The target is an HTH arsR-type domain-containing protein: MPSKAAHRFAVPPRPANLPDPLPEPAPEDIRLETALGALSEPLRLYIVRELLLHSEEFDHPCGWFGIDRPKSSLTHHFKALRDAGLIRQRQYGLERRSHVRIEDLDTRFPGLLDLVAEWSPAEAD

The starting antibody Fv, with heavy (HC) and light (LC) chains each numbered sequentially, is: VH: QVQLVQSGAEVKKPGSSVKVSCKASGYTFTDLPMHWVRQAPGQGLEWIGVIIPYIDDPAYNQKFKGRATITADKSTSTAYMELSSLRSEDTAVYYCARENYDKVRRRATFAVWGQGTLVTVSS VL: QIQLTQSPSSLSASVGDRVTITCSASSSVSSIYWYQQKPGKAPKAWIYKTSNLASGVPSRFSGSGSGTDYTLTISSLQPEDFATYYCQQDYNAPFTFGGGTKVEIK

Backbone model:
């Protein structure tokens, strides 16, 4: 059940002079089964939860997760999340930054982000 | 109470490898990322890499790519860092350090530290 | 890679003095962390996410800053505060530390 309890996720003011987002589905085109499929991978579930729980900062580079390498497998995970409509990404020179599409997902799938935020890695299979 | 207990000091020759262990207790080992950081004598701190034990997915500072291997053994709640092709400049104290989060999920990157393991590389 | 420059590299101060240490990042970061280290010991988490004191840290310590410029302040230096202090960023890998500031007794 979605809770009417306090909003757990900050939605900070949009910064000025943002680059355009990388390609993503429109809000009405986000599909629940695609979002759940993307979240079924433990690393992607972890990424979304961590971005969501730290949403007081507008976005985070992928290196915020401690990864400093050529990014073929990590890029794949972020692309899967973006294609599913779970995150928005922007290119700042050589750096991509990501945030959760909180307002879109709360509108489309009330309660989904609350489940992700409450998940603990210790409880995962 | 959370504890990170590391293996003892090592003396190694150039070209060899060292594997340092970090045994965790007082929390669920798979819950939180474990980092490795080193400190050369009289110098500052340098991040080596991190592992998320639940996912078993290590990541490395590019400086150590190809030489460092970070692993975790969930059954013994122990993280490992192996450094190969040792050089004299690898002489340092090696630390494991665990992330933590406060009640509102603010990240403390290196919240709890092991006691350190001195690795001396000399011919 | 984001470089952190601490200033000063060392300082001498008397008990009761107000001490300020700066940490300047080569590019903007979201927050800075501070660690205290005494000789022969592991670093201790001291301040996390710019201004939050780690458990057990006395209230005479404070942290502030944004963007590229951050500070750690000790309002009234005590004998147990003589140590080396390191700043650290976790905005982007590789995670990096400042060079340290050694606080010595005058």

All structures and binding effects here are computed, not measured.

The first design combines LC D90V, N92D and F95Y. LC D90 grazes target W64, LC N92 rests on target P61 and hydrogen-bonds to E95 and the G63 backbone, and LC F95 lies against target W64 and G66. The prediction flags a large affinity loss. No reliable pose emerges, though an aspartate beside target E95 could plausibly be repelled.

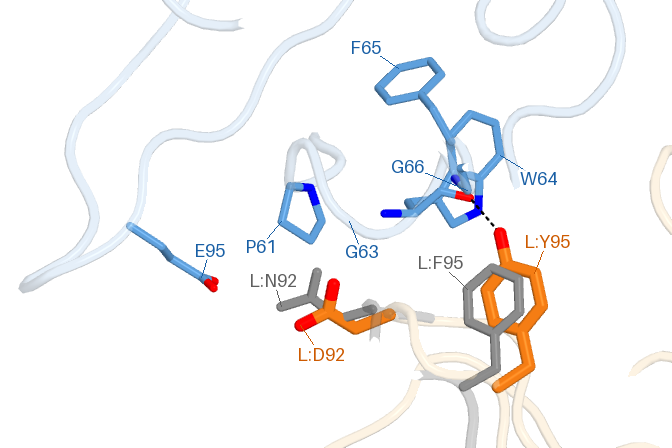
LC N92D and F95Y near target P61, W64, G66 and E95, with old side chains gray, new ones orange and target residues blue. These views use one predicted model apiece and draw its polar contacts as dashes; a bond that most other predictions lack is treated as absent in the text.

Next come HC D31L, HC R107W and LC N92F. HC D31 skims target S120 to A122, HC R107 hydrogen-bonds to the target W64 backbone, and LC N92 bonds to target G63 and E95. In the modelled complex, this variant binds far less favorably than the starting template. Its placement is uncertain; replacing two hydrogen-bonding side chains with bulky rings may contribute.

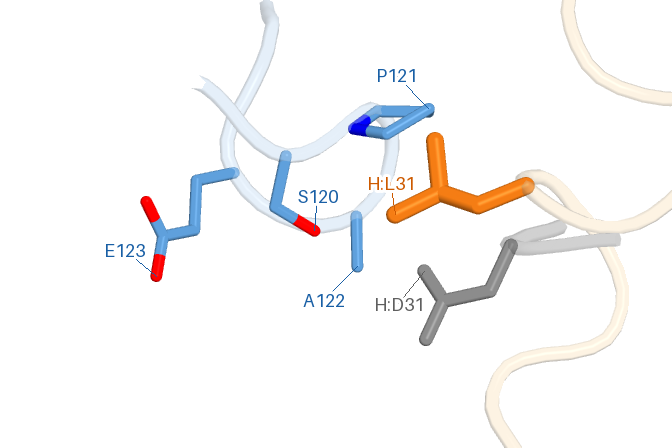
HC D31L, laid onto the earlier pose, beside target S120 to E123.

Also from the start, take HC Y54F, R105K and A108V. In CDR-H2, HC Y54 touches target W119, P121 and A124. In CDR-H3, HC R105 pairs with target E50 and contacts L53 and H54, but sits near the positive R49, while HC A108 has no stable partner. The predicted effect is a large improvement in binding, and this becomes the template.

The pose shifts. HC F54 nestles against target L45, Y46, W119 and P121, a largely nonpolar patch suited to a phenyl ring. HC K105 disengages, while HC V108 touches target L53 and H54 and bonds backbone to backbone with L53. HC V104 and R106 reach target H7 and F9, and HC contacts with target G66 and I67 disappear. The gain may come from reseating CDR-H3, but no mutation is isolated.

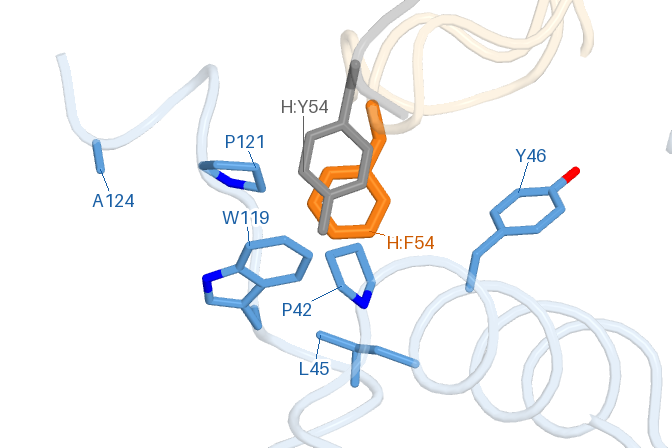
HC Y54F among target L45, Y46, W119 and P121.

On that template come HC V104K, HC K105R and LC F95Y. HC V104 makes a backbone hydrogen bond with target H7, HC K105 is unengaged, and LC F95 touches target G66. Predicted affinity drops sharply. HC R105 now meets target L53 and LC Y95 bonds to the target W64 backbone, but the pose moves, HC K104 lets go, and HC R106 loses target F9 and D114. The loop's new contact probably fails to repay those losses.

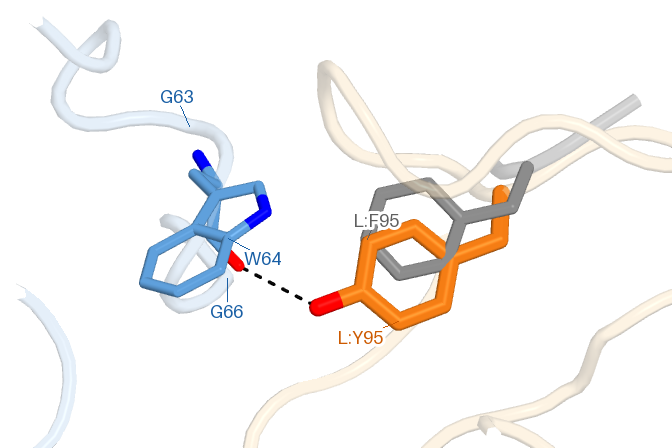
LC F95Y beside target G63, W64 and G66.

HC Y101M, HC V104T and LC F95I replace residues touching target L53, H7 and G66, respectively. The computed verdict is a large loss of affinity. None of the replacements holds a contact, and in the shifted pose HC R106 leaves target F9, D114 and E118. The original side chains may help position the loops.

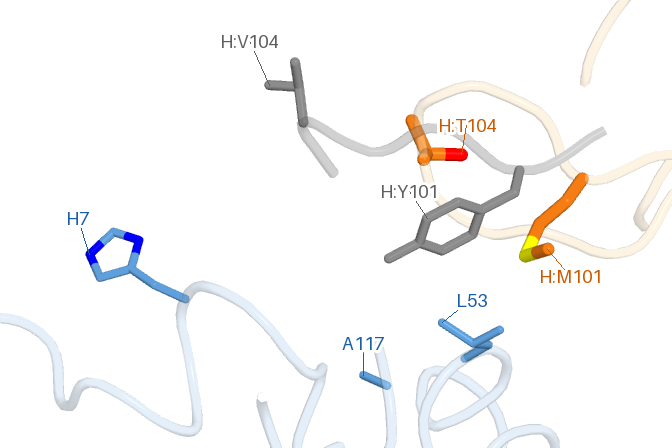
HC Y101M and V104T with target H7, L53 and A117.

Another design carries HC Y27D, HC P33L and LC K49L. In CDR-H1, HC Y27 has no lasting contact and HC P33 brushes target Y46 and E50; in CDR-L2, LC K49 forms a salt bridge with target E56. Modelled binding is much less favorable than the template's. There is no dependable pose to inspect, but leucine cannot supply the charge pairing that lysine offers this acidic loop.

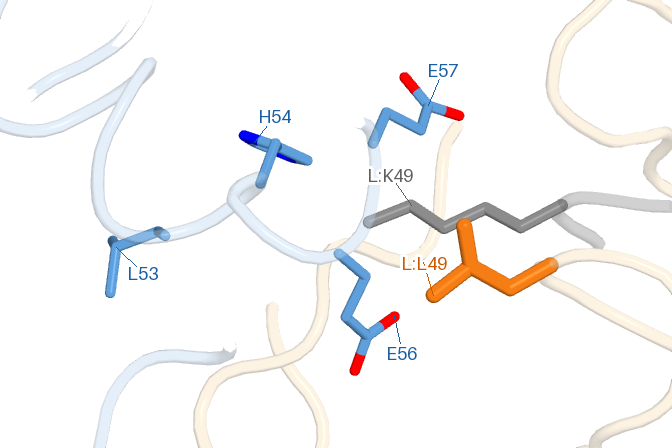
LC K49L near target H54, E56 and E57.

Now consider HC F54L, HC Y101L and LC A93N. HC F54 occupies the target patch around Y46 and W119, HC Y101 leans on target L53, and LC A93 shares a backbone hydrogen bond with target G63. Together, the mutations are predicted to reduce binding greatly. The complex is poorly defined, possibly because leucines cover less surface than the rings they replace.

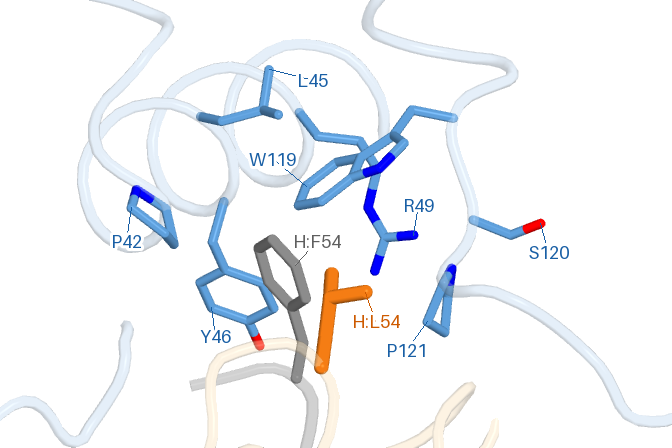
HC F54L with target L45, Y46, W119 and P121.

HC K103Y, HC R107Y and LC A93Y introduce three tyrosines. HC K103 has no regular partner, HC R107 only grazes target A10, L53 and E56, and LC A93 has its backbone bond to target G63. Expected affinity falls steeply. No convincing pose results, and these sparse side-chain contacts do not explain why.

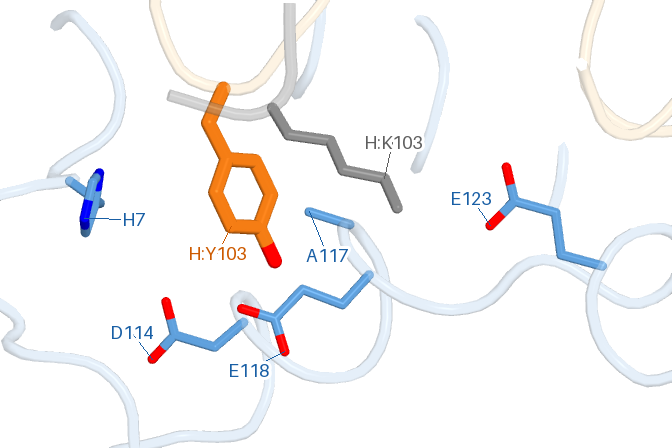
HC K103Y, overlaid on the earlier pose, near target H7, D114 and E118.

The next set is HC F54S, HC R106K and LC N92T. HC F54 covers its nonpolar patch, and LC N92 bonds to the target G63 backbone. HC R106 lies against target H7 and F9, bonds to the H7 backbone, and forms salt bridges with D114 and E118. A large affinity loss is the predicted result. With no trustworthy pose, the cause is a guess: serine gives up the ring's packing, and lysine keeps the charge without arginine's broad hydrogen-bonding group.

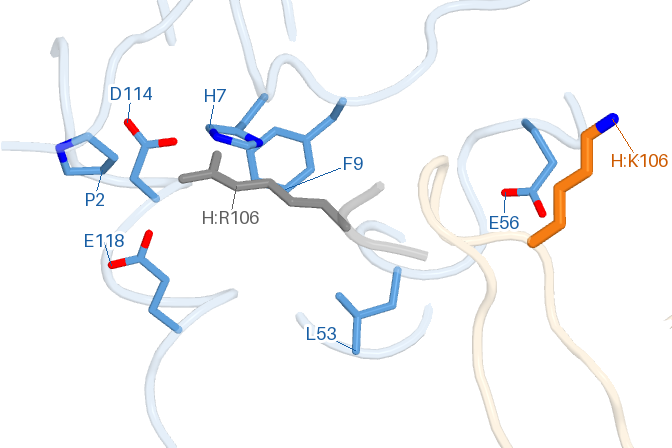
HC R106K, placed on the earlier pose, with target H7, F9, D114 and E118.

HC T28S, HC R106N and LC K49R follow. HC T28 brushes target E123, HC R106 holds the network just described, and LC K49 pairs with target E56. In the model, this variant binds far less favorably than the template. The pose shifts, LC R49 pairs with target E57, HC S28 is unengaged, and HC N106 merely skims target E56. The backbone bonds from HC V104 and V108 also vanish, consistent with CDR-H3 losing an anchor.

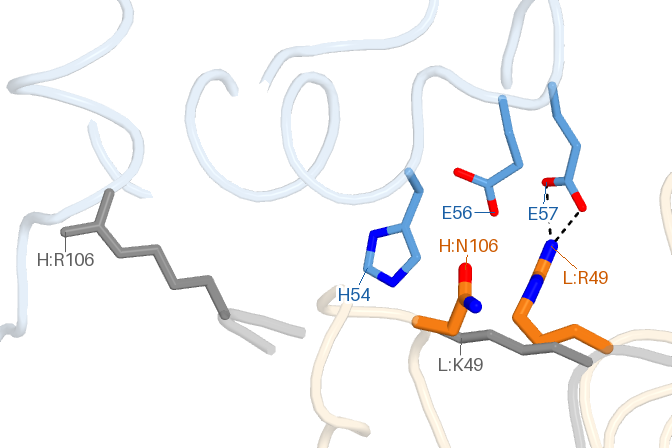
HC R106N and LC K49R near target H54, E56 and E57, with the old binder laid onto the new pose.

Then there are HC F54Y, HC D57S and LC D90L. HC F54 contacts target L45, Y46, W119 and P121, HC D57 pairs with target R69, and LC D90 hydrogen-bonds to target W64. Their computed effect is to reduce binding. HC Y54 keeps only target W119, HC S57 hydrogen-bonds to target R69, and LC L90 has a backbone bond with target W64. The salt bridges from HC positions 57 and 106 are gone, which may matter as much as the lost packing.

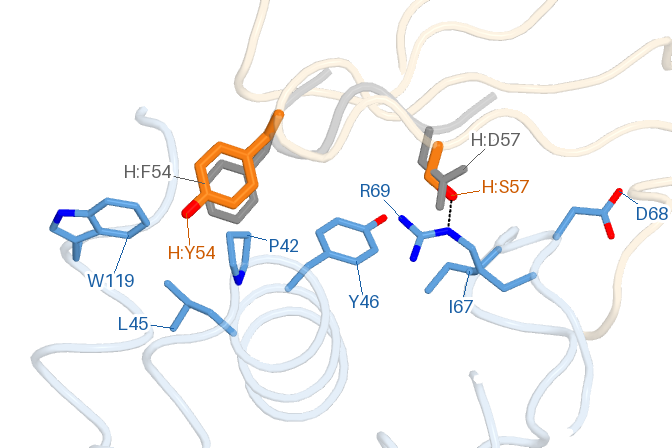
HC F54Y and D57S with target Y46, R69 and W119.

Next are HC F110Y, LC N92S and LC F95Y. HC F110 has no persistent target contact, LC N92 bonds to the target G63 backbone, and LC F95 rests on target G66. Predicted affinity goes up, and this design becomes the template.

LC Y95 hydrogen-bonds to the target backbone at W64 and G66, LC S92 still touches target G63, and HC Y110 stays unengaged. HC V104 loses its bond to target H7. The LC Y95 hydroxyl is an attractive explanation, since this target loop offers backbone partners. However, LC F95Y also appears in two much weaker predicted binders, so any benefit depends on its company.

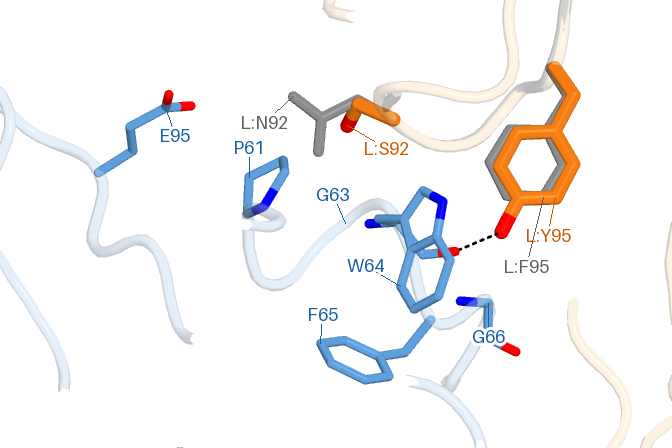
LC F95Y and N92S along target G63, W64, F65 and G66.

The updated template receives HC T30F, LC S31R and LC A93V. HC T30 grazes target A122, LC S31 hydrogen-bonds to target E57, and LC A93 bonds to target G63. The prediction suggests little change in affinity, so the template stays. HC F30 finds no stable partner, LC R31 bonds to target H54 while touching E57, and LC V93 preserves the backbone bond. This looks like an even trade.

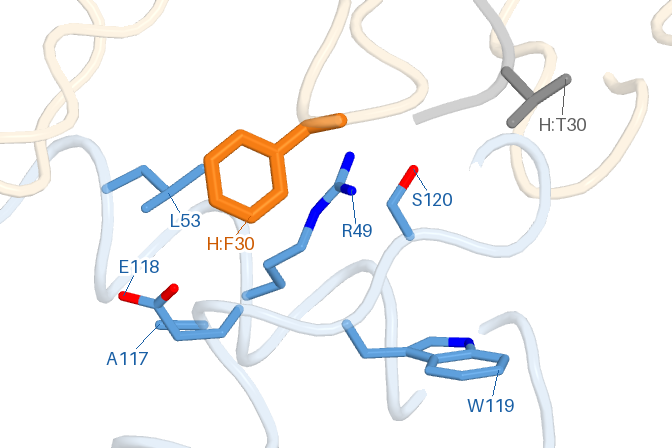
HC T30F near target R49, E118 and W119, with the old binder overlaid on the new pose.

Now take HC L32W, P33V and F54Q. HC L32 lightly touches target E50 and L53, HC P33 skims target Y46 and E50, and HC F54 fills its patch, which now includes target P42. The modelled variant binds much less favorably than the template. Its pose is unresolved; a polar amide on that patch and a bulky tryptophan nearby are both plausible causes.

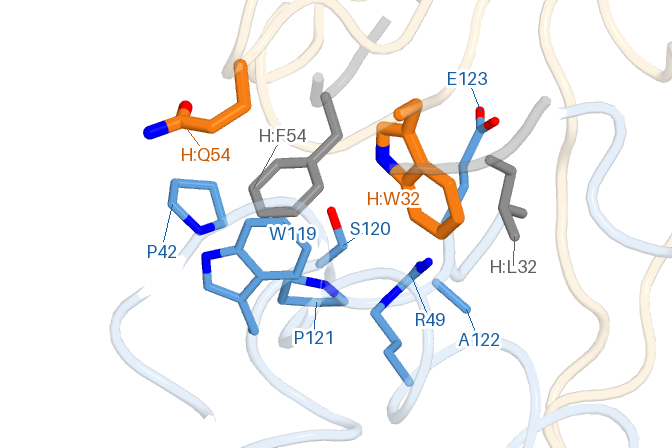
HC F54Q and L32W with target P42, R49, W119 and P121.

HC F54Y, V104E and V108A include two reversions. HC F54 sits in the same patch, HC V104 brushes target H7, and HC V108 contacts target L53 and H54. They do essentially nothing to predicted binding, and the template is kept. HC Y54 retains target P42, W119 and P121, HC E104 is unengaged, and HC A108 keeps the backbone bond to target L53. This hints that HC R105K matters in the earlier gain, although the backgrounds differ.

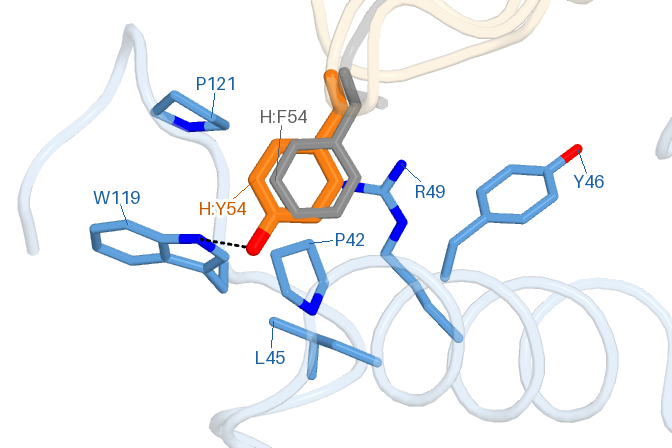
HC F54Y against target P42, Y46, W119 and P121.

Another combination is HC Y101H, HC R106L and LC S92Y. HC Y101 touches target L53 and bonds to E118, HC R106 engages target H7, F9, D114 and E118, and LC S92 touches target G63. Computed affinity goes down heavily. HC H101 keeps target L53, HC L106 touches target F9 and E118, and LC Y92 adds target P61. Much of the packing survives, so the likely cost is polar: the salt bridges and hydrogen bonds of the two HC residues, plus the backbone bond between LC Y91 and target W64.

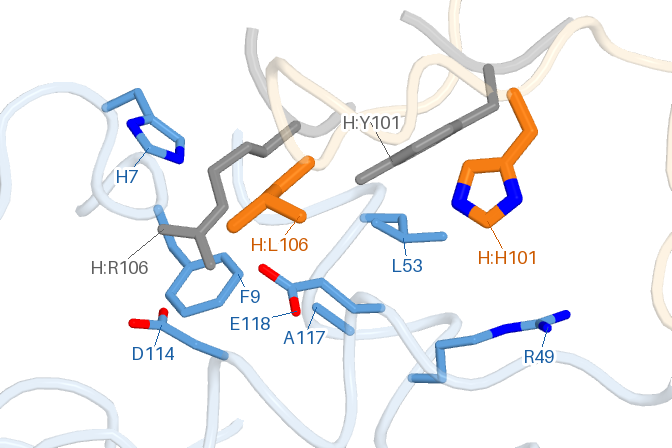
HC R106L and Y101H among target F9, L53, D114 and E118.

The best design overall carries HC Y54F, R105K, A108V and F110Y with LC N92S and F95Y, and is predicted to bind far better than the start: VH: QVQLVQSGAEVKKPGSSVKVSCKASGYTFTDLPMHWVRQAPGQGLEWIGVIIPFIDDPAYNQKFKGRATITADKSTSTAYMELSSLRSEDTAVYYCARENYDKVKRRVTYAVWGQGTLVTVSS VL: QIQLTQSPSSLSASVGDRVTITCSASSSVSSIYWYQQKPGKAPKAWIYKTSNLASGVPSRFSGSGSGTDYTLTISSLQPEDFATYYCQQDYSAPYTFGGGTKVEIK

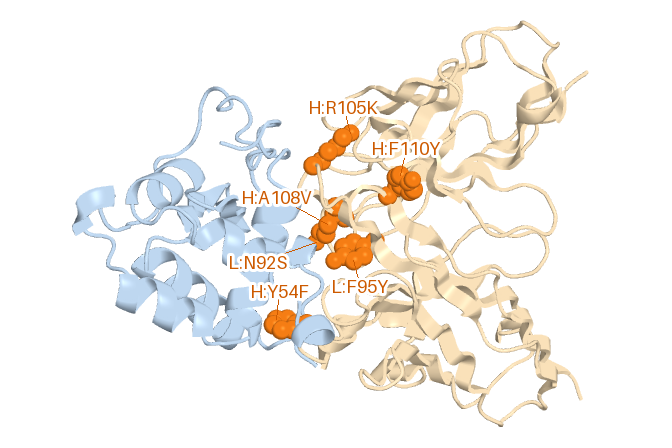
The final complex, with the target pale blue, the binder pale orange and side chains that differ from the start as orange spheres.

For this target, the predictions favor an aromatic ring at HC 54 against target P42, L45, Y46, W119 and P121, flanked by nonpolar HC I52 and I55. Phenylalanine reaches most of the patch, though tyrosine can be tolerated. They also favor arginine at HC 106, spanning target H7, F9, D114 and E118, with HC Y101 and a small residue at HC 108 against target L53.

Along target P61 to G66, the favored chemistry is hydrogen bonding to the backbone, from LC Y91, A93 and Y95, with a compact residue at LC 92. Complementary charges complete the interface: HC D31, HC D57, HC K65 and LC K49 pair with target R49, R69, D68 and E56, respectively.

The predictions argue against losing the rings at HC 54 or 101, replacing HC R106, or stripping those charge pairs. Every design changes several residues at once, so these preferences are inferred from patterns across combinations.